Client: The target is a bacterial HMA domain-containing protein: MTSRTYSVPGISCGHCKNAIEGELTPLEGVESALVDIDAKTVTVVGEITEADVRAAVDEAGYEVASAN

The starting antibody Fv is: VH: EVQLVESGPALVKPTQTLTLTCSFSGFSLSTSLKTVSWIRQPPGKALEWLALIIDRRGSDYITYSSSLKTRLTISKDTSKSQVVLTMTNMDPVDTATYYCARSSSRGLRGATRLELWGRGTLVTVSS VL: QPVLTQPPSASGTPGQRVTISCSGSSSDFVHPRFSWYQQVPGTAPKLLIYGNDKRSSGVPDRFSGSKSATSASLAISGLQSEDEADYYCAAVVYGDDNELVFGGGTKLTVL

Modelled complex:
């Protein structure tokens, strides 16, 4: 089980959190996705590629700046 | 040619439980169900989304209309190429044509991309 | 309770361009991706547009979609008598329950 944190500088509110989590959580391989509004990050637990995470975040209307 | 067919009772009495089956045909043997939604339409009224299921390895992703979720259960049987909707405590206001529809998307970003629809089945709830 | 609002009716004459609007509140819809459906009376809905502006397979290029903020527009150019139908927009609402929402529908009459 892998955990990775992605920087999403456009996060500012609970609507951002709901949209990003809503596009990630249904994806195959995702066990959990949690947005931290203050840190402007999303932490994804599961077996999923960075490319798929970026695509889901883009679908929610946001952009991944970096992955750790 | 890929097709969806809804099946279930045409007439249900108030308080009974409705069970509807969406059957898939014309798929290749390796084809995933992907995303299946149930939608209903009362006579002369708008489309209303009820539920969806996303076919995943392990556990499936399921979500329901928040106003109806206590009455709805959606499930799949991959070996039969079927998706089943159960709706409890039926009432005359639930009289509608019920559709199943499929999206090739595996996530919510494409779940409104419902490329393939069944013909619909009319369910009348009469006391 | 999220709502997508469409005008109840629209009309045009053959050859004209008609637009159908779809509006959602910014409190309910975040960066929405709109789909559009055509429903000829007595038949199942048919997907026209997905992802705001992408035509589904087999849909003529006289159908087009656009989005501005939480509103969408379906345009039909070169209007034809077979375009007489009901039209629905749809989008996702994210929250405790993620939901698909259809608009109330627009009946298009071709005069």
């Amino acid at each position: 089980m892998t955990s990775r944190t992605y920087s999403v500088p456009g996060i500012s509110c609970g609507h951002c959190k709901n949209a990003i989590e809503g596009e990630l959580t249904p994806l195959e391989g995702v066990e959990s996705a949690l947005v931290d509004i203050d840190a402007k990050t999303v932490t994804v637990v599961g077996e999923i590629t960075e490319a798929d995470v970026r695509a889901a975040v883009d679908e929610a209307g946001y952009e991944v700046a970096s992955a750790n | 040619e890929v097709q969806l067919v809804e099946s279930g009772p045409a007439l249900v009495k108030p308080t009974q439980t409705l069970t509807l089956t969406c059957s898939f045909s014309g798929f290749s043997l390796s084809t995933s169900l992907k995303t299946v939604s149930w939608i209903r339409q009362p006579p002369g009224k708008a489309l209303e989304w009820l539920a969806l299921i996303i076919d995943r390895r392990g556990s499936d992703y399921i979500t329901y209309s928040s106003s109806l979720k206590t009455r709805l259960t959606i499930s799949k049987d991959t070996s039969k190429s079927q998706v089943v909707l159960t709706m409890t405590n039926m009432d005359p206001v639930d009289t509608a044509t019920y559709y199943c529809a499929r999206s090739s998307s595996r996530g919510l970003r494409g779940a409104t991309r419902l490329e393939l629809w069944g013909r619909g089945t009319l369910v009348t709830v009469s006391s | 309770q999220p709502v997508l609002t469409q005008p109840p009716s629209a009309s045009g004459t053959p050859g004209q361009r008609v637009t159908i609007s779809c509006s959602g509140s910014s409190s309910d819809f975040v960066h929405p991706r709109f789909s559009w459906y055509q429903q000829v009376p007595g038949t199942a809905p048919k997907l026209l547009i997905y992802g705001n502006d992408k035509r589904s397979s087999g849909v003529p290029d006289r159908f087009s979609g656009s989005k501005s903020a939480t509103s969408a527009s379906l345009a039909i150019s070169g209007l034809q008598s077979e375009d007489e139908a009901d039209y629905y927009c749809a989008a996702v609402v994210y929250g405790d329950d993620n939901e698909l929402v259809f608009g109330g529908g627009t009946k298009l009459t071709v005069l």

Consultant: All structures and binding changes discussed here are a computational model's predictions, not observations.

Client: The first candidate is H:Gly58→Phe/H:Arg106→Lys. What do the original residues touch?

Consultant: H: and L: mark the antibody's heavy and light chains, each numbered sequentially; unprefixed residues are the target's. H:Gly58 has no steady contact, and H:Arg106 grazes Pro26 and Glu28. With both mutations, predicted affinity is higher, making this the running best. H:Phe58 brushes Glu28 and H:Lys106 has no steady partner, while H:Arg56 gains packing on Glu28 and H:Arg109 on Glu23. The benefit may be indirect, and neither mutation can be credited alone.

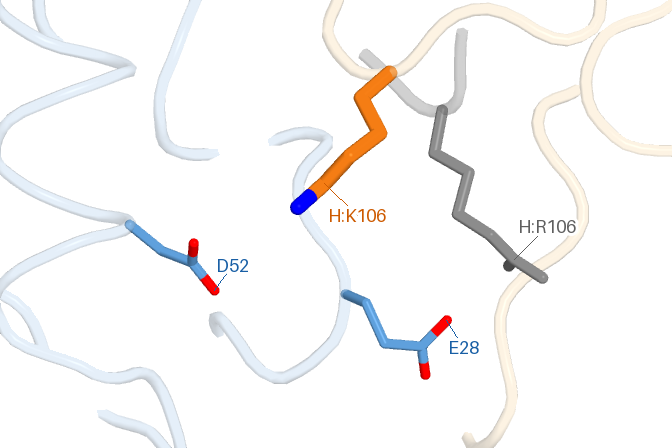
H:Arg106→Lys near Glu28 and Asp52, with the old side chain gray, the new one orange and target residues blue. The close-ups each come from a single predicted structure, whose polar contacts are dashed; the text follows the consensus of the predictions, so the two can differ.

Client: What about H:Arg57→Leu/L:Tyr94→His?

Consultant: H:Arg57 hydrogen-bonds to Glu28 through its backbone. L:Tyr94 lies against helical Asn18, Ala19, Gly22 and Glu23, hydrogen-bonding to the last. The pair is expected to reduce affinity. Both replacements keep those contacts, but H:Leu108 and H:Arg109 lose their backbone bonds to Glu23. That loss, or removing a positive charge beside Glu28, could be responsible.

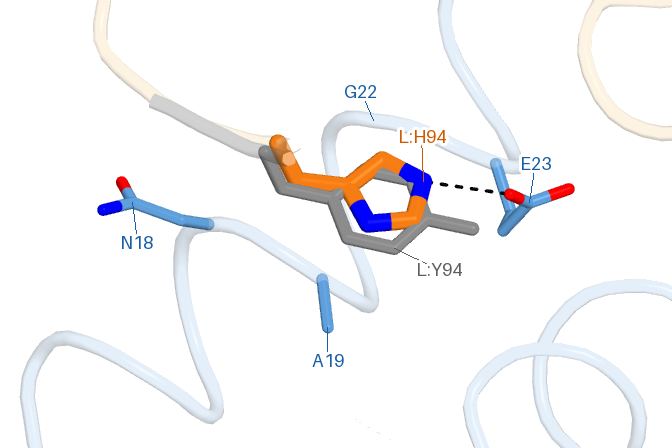
L:Tyr94→His beside Asn18, Ala19, Gly22 and Glu23.

Client: And L:Tyr94→His alone, at that same helix contact?

Consultant: Predicted affinity is about the same, so tyrosine stays. Histidine, also a polar ring, reproduces the packing and hydrogen bond. The heavy-chain bonds to Glu23 disappear here too, which points to H:Arg57→Leu as the likelier cause of the previous drop.

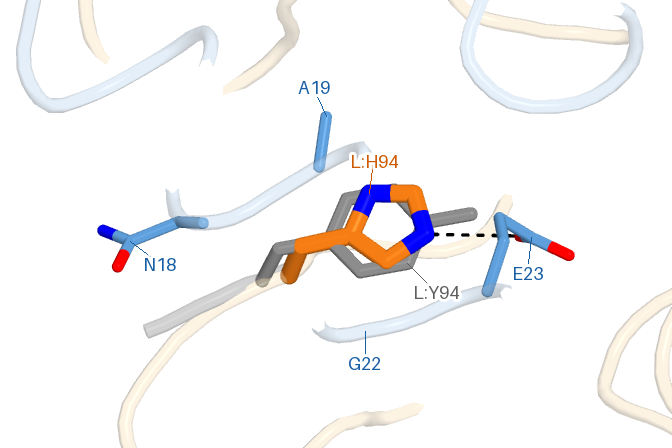
L:Tyr94→His with Asn18, Ala19, Gly22 and Glu23 drawn.

Client: H:Ile54, in CDR-H2, only skims Pro26. What does H:Ile54→Ala do?

Consultant: It is expected to reduce affinity. Alanine has no steady contact, and H:Arg56 loses hydrogen bonds to the backbone of Pro26 and Leu27, although it gains packing on Leu27. Isoleucine may hold this antibody loop in position.

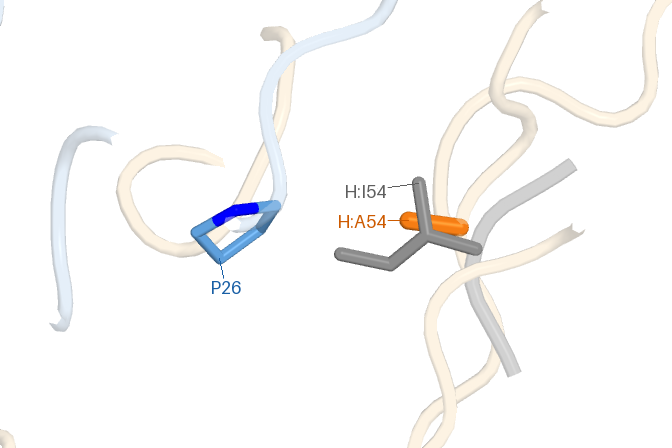
H:Ile54→Ala near Pro26.

Client: How about H:Ile54→Pro/L:Gly95→Ser?

Consultant: Alongside the isoleucine's light touch on Pro26, L:Gly95 just reaches Asn18. Predicted affinity is far lower. No reliable binding arrangement emerges, so there are no contacts to interpret. Proline could distort CDR-H2, but this candidate cannot separate the mutations.

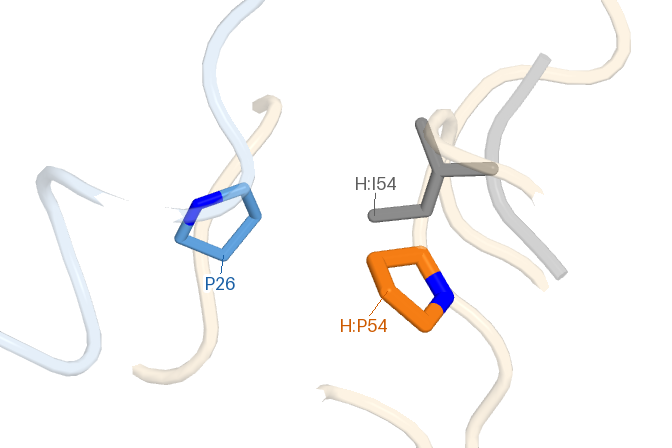
H:Ile54→Pro near Pro26.

Client: H:Thr35, in CDR-H1, has no steady target contact. What happens with H:Thr35→Ala?

Consultant: Predicted affinity is higher, and the mutation joins the running best. Alanine makes no steady contact either, so the contacts don't explain the gain.

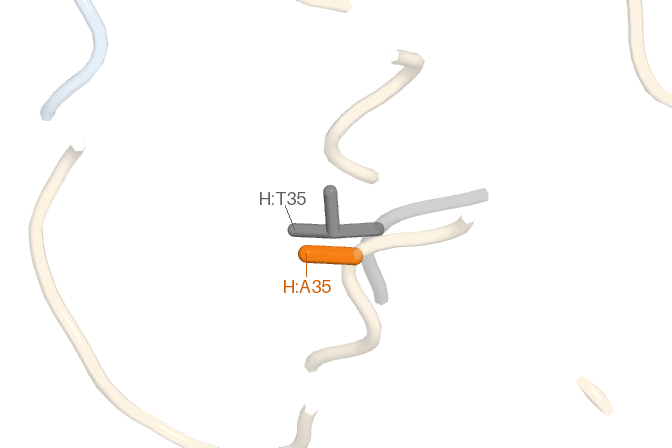
H:Thr35→Ala, with no target residue close enough to draw.

Client: And H:Ile54→Trp, putting a large ring where isoleucine grazes Pro26?

Consultant: That lowers predicted affinity. Tryptophan finds no steady partner, and L:His31 loses its packing on Tyr62. Since both smaller and larger replacements fare worse, isoleucine's particular shape probably matters.

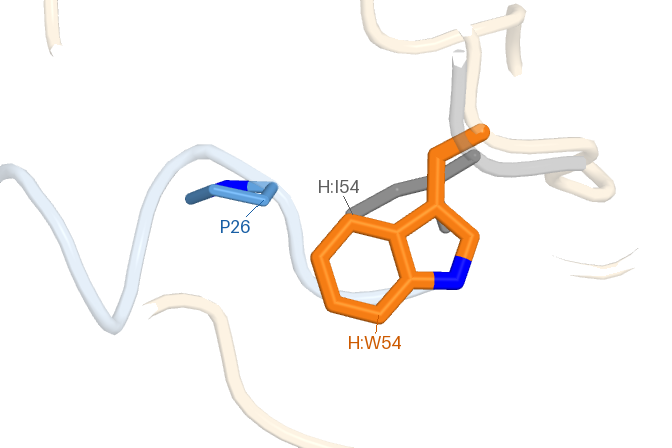
H:Ile54→Trp near Pro26.

Client: What does L:Tyr94→His do now that H:Ala35 is present?

Consultant: The tyrosine still covers Asn18, Ala19, Gly22 and Glu23, and swapping it leaves predicted affinity essentially unchanged. Histidine keeps those contacts, including the hydrogen bond; L:Asn98 gains a bond to Gly22's backbone, while L:Val30 leaves Ala19. Either ring appears adequate, and tyrosine remains.

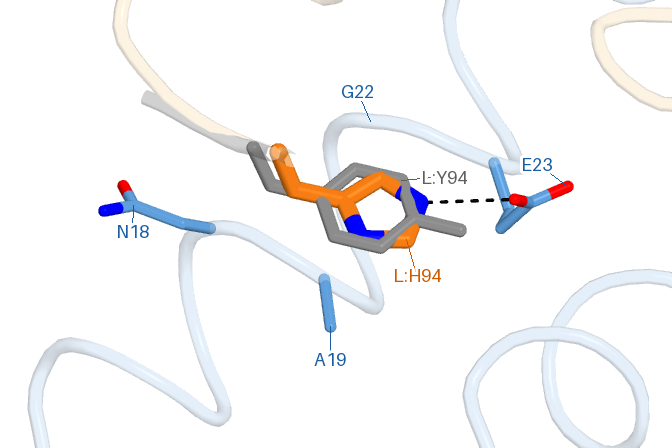
L:Tyr94→His against Asn18, Ala19, Gly22 and Glu23.

Client: H:Arg109, in CDR-H3, rests on Glu59. What about H:Arg109→Ala?

Consultant: It is expected to enhance affinity greatly, and becomes the running best. Alanine still packs on Glu59, and its backbone hydrogen-bonds to Glu23. H:Leu108 gains packing on Pro26, and L:Arg33 a bond to Glu59's backbone. The arginine formed no salt bridge despite its acidic neighbours, so a small side chain may let the loop settle closer at little cost.

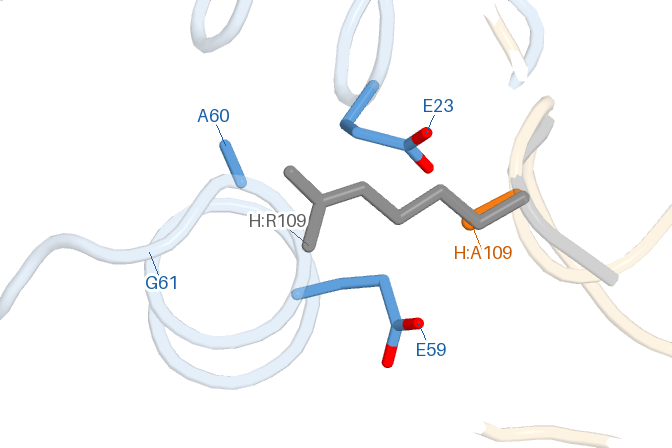
H:Arg109→Ala near Glu23, Glu59, Ala60 and Gly61.

Client: And L:Gly95→Ser alone, where glycine brushes Asn18?

Consultant: Predicted affinity hardly moves, so glycine stays. Serine touches Asn18 just as lightly, and L:Ser27 gains a backbone bond to His15. This suggests proline caused the earlier steep fall, though the background differs.

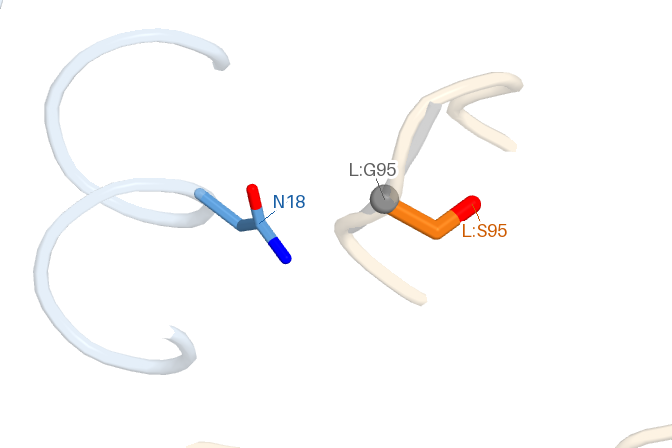
L:Gly95→Ser beside Asn18.

Client: H:Tyr61 lies against Thr25 and Pro26. How does H:Tyr61→Phe fare?

Consultant: Affinity is expected to stay similar, and the running best stands. Phenylalanine keeps both contacts, suggesting that the ring does the work and the hydroxyl is dispensable.

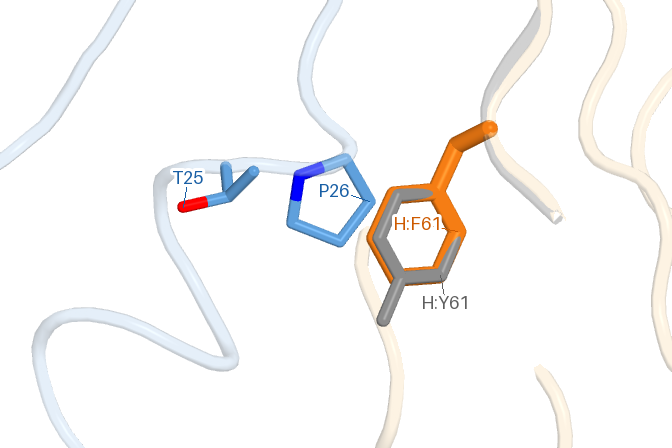
H:Tyr61→Phe beside Thr25 and Pro26.

Client: What about L:His31→Leu?

Consultant: The histidine, in CDR-L1, packs on loop residues Gly61 and Tyr62. Predicted affinity is comparable, and the mutation is not carried forward. Leucine has no steady contact, and some other interactions lapse, including L:Val30 on His15, while L:Pro32 gains packing on Ala60. This edge seems to contribute little, or to compensate readily.

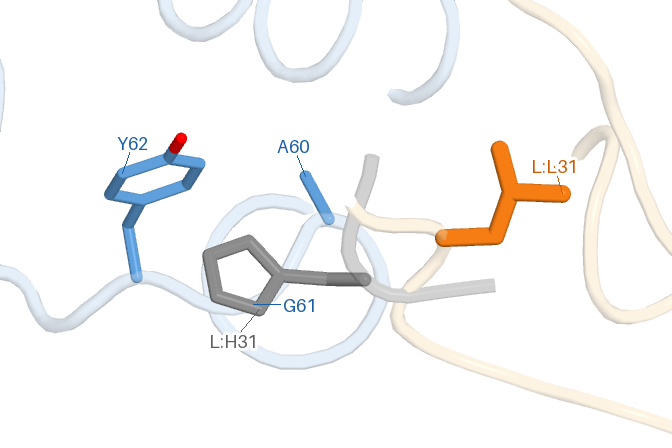
L:His31→Leu near Ala60, Gly61 and Tyr62.

Client: And H:Tyr61→Ile, at the contact with Thr25 and Pro26?

Consultant: Predicted affinity is much lower. Isoleucine keeps Pro26 but loses Thr25, and new packing by H:Ile54 and H:Phe58 does not compensate. Hydrophobicity alone seems insufficient: a flat aromatic ring probably spans both residues as a short, branched chain cannot.

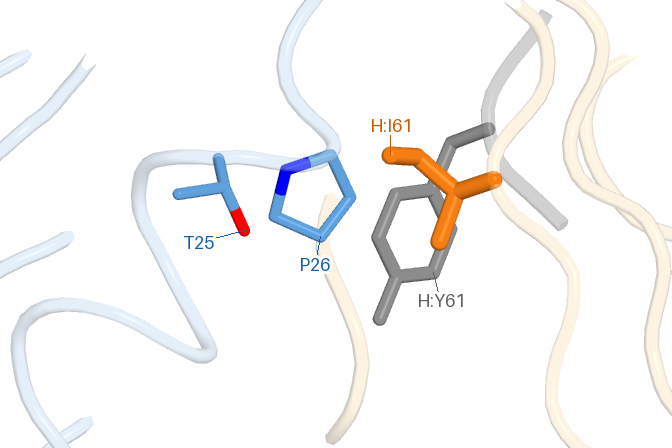
H:Tyr61→Ile beside Thr25 and Pro26.

Client: What do H:Gly107→Glu/L:Gly95→Glu do?

Consultant: H:Gly107 lightly touches Glu23 and Leu27, and L:Gly95 Asn18. Together the mutations are expected to reduce affinity sharply. H:Glu107 lands near the like-charged Glu59, while L:Glu95 still only grazes Asn18. H:Lys106 trades a salt bridge it has by now formed with Asp52 for one with Glu28, and H:Arg56 loses a bond to Val30's backbone. Repulsion is plausible, as is crowding, but neither mutation is isolated.

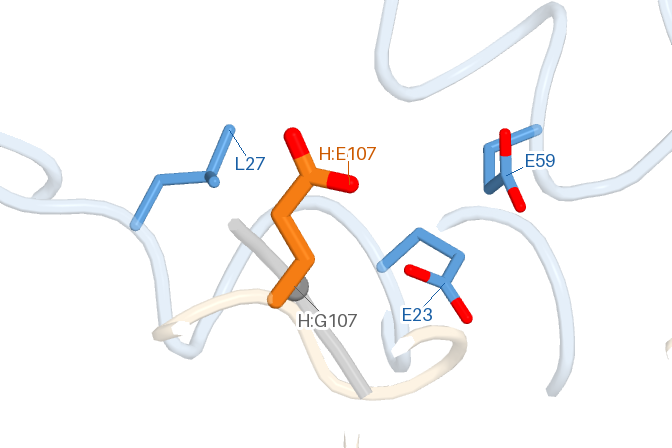
H:Gly107→Glu near Glu23, Leu27 and Glu59.

Client: And H:Gly107→Ala/H:Leu108→Ile?

Consultant: Next to that lightly touching glycine, H:Leu108 packs on Gly22 and Pro26, with a backbone hydrogen bond to Glu23. Predicted affinity is far lower. Alanine just reaches Glu23; isoleucine packs on Glu23 and Pro26 but loses Gly22 and the hydrogen bond. The H:Lys106 bridge to Asp52 and H:Tyr61 packing on Thr25 also go. The loop may need glycine's small size or flexibility, leucine's shape, or both.

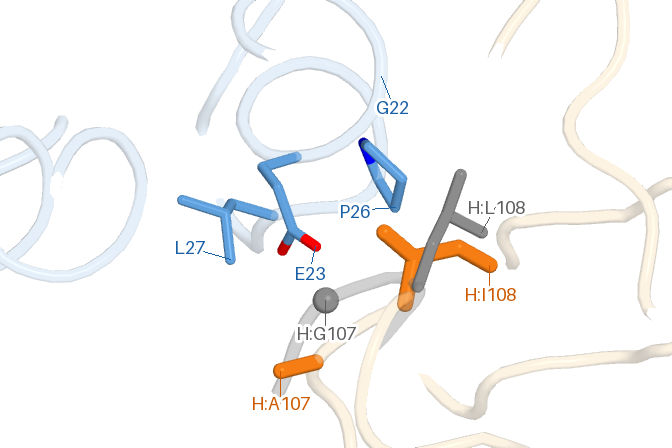
H:Gly107→Ala/H:Leu108→Ile near Gly22, Glu23, Pro26 and Leu27.

Client: Which design comes out best overall?

Consultant: The one carrying H:Thr35→Ala/H:Gly58→Phe/H:Arg106→Lys/H:Arg109→Ala, with the light chain unchanged. Its predicted affinity is far higher than the starting design's, and its interface is modelled confidently.

Its sequence is: VH: EVQLVESGPALVKPTQTLTLTCSFSGFSLSTSLKAVSWIRQPPGKALEWLALIIDRRFSDYITYSSSLKTRLTISKDTSKSQVVLTMTNMDPVDTATYYCARSSSKGLAGATRLELWGRGTLVTVSS VL: QPVLTQPPSASGTPGQRVTISCSGSSSDFVHPRFSWYQQVPGTAPKLLIYGNDKRSSGVPDRFSGSKSATSASLAISGLQSEDEADYYCAAVVYGDDNELVFGGGTKLTVL

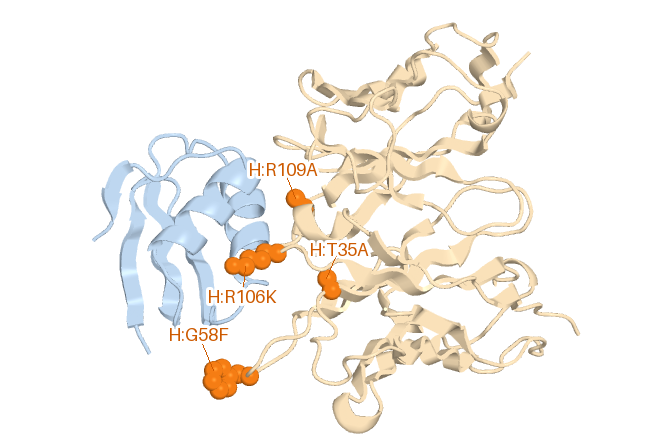
The final complex, with the target pale blue, the binder pale orange and side chains that differ from the start as orange spheres.

Client: So what does this target want from a binder?

Consultant: The predictions favor shape-matched packing around Pro26, from an aromatic ring at H:61 and leucine at H:108, with isoleucine at H:54 apparently in support. H:Arg56 bonds to the backbone of Thr25, Leu27 and Val30. On the helix from Asn18 to Glu23, tyrosine or histidine serves at L:94.

Positive charge suits particular acidic sites: L:Arg33 pairs with Asp58 and Glu59, H:Lys106 with Asp52, and arginine seems worth keeping at H:57 beside Glu28. At H:109, however, alanine is strongly favored over arginine, its backbone joining that of H:Leu108 in bonding to Glu23. Alanine is also favored at H:35, for unclear reasons, while L:31 tolerates leucine and L:95 serine.

The predictions argue against resizing H:Ile54 or removing the ring at H:61. They also caution against replacing H:Gly107, especially with an acid facing Glu59, although that evidence comes only from paired mutations.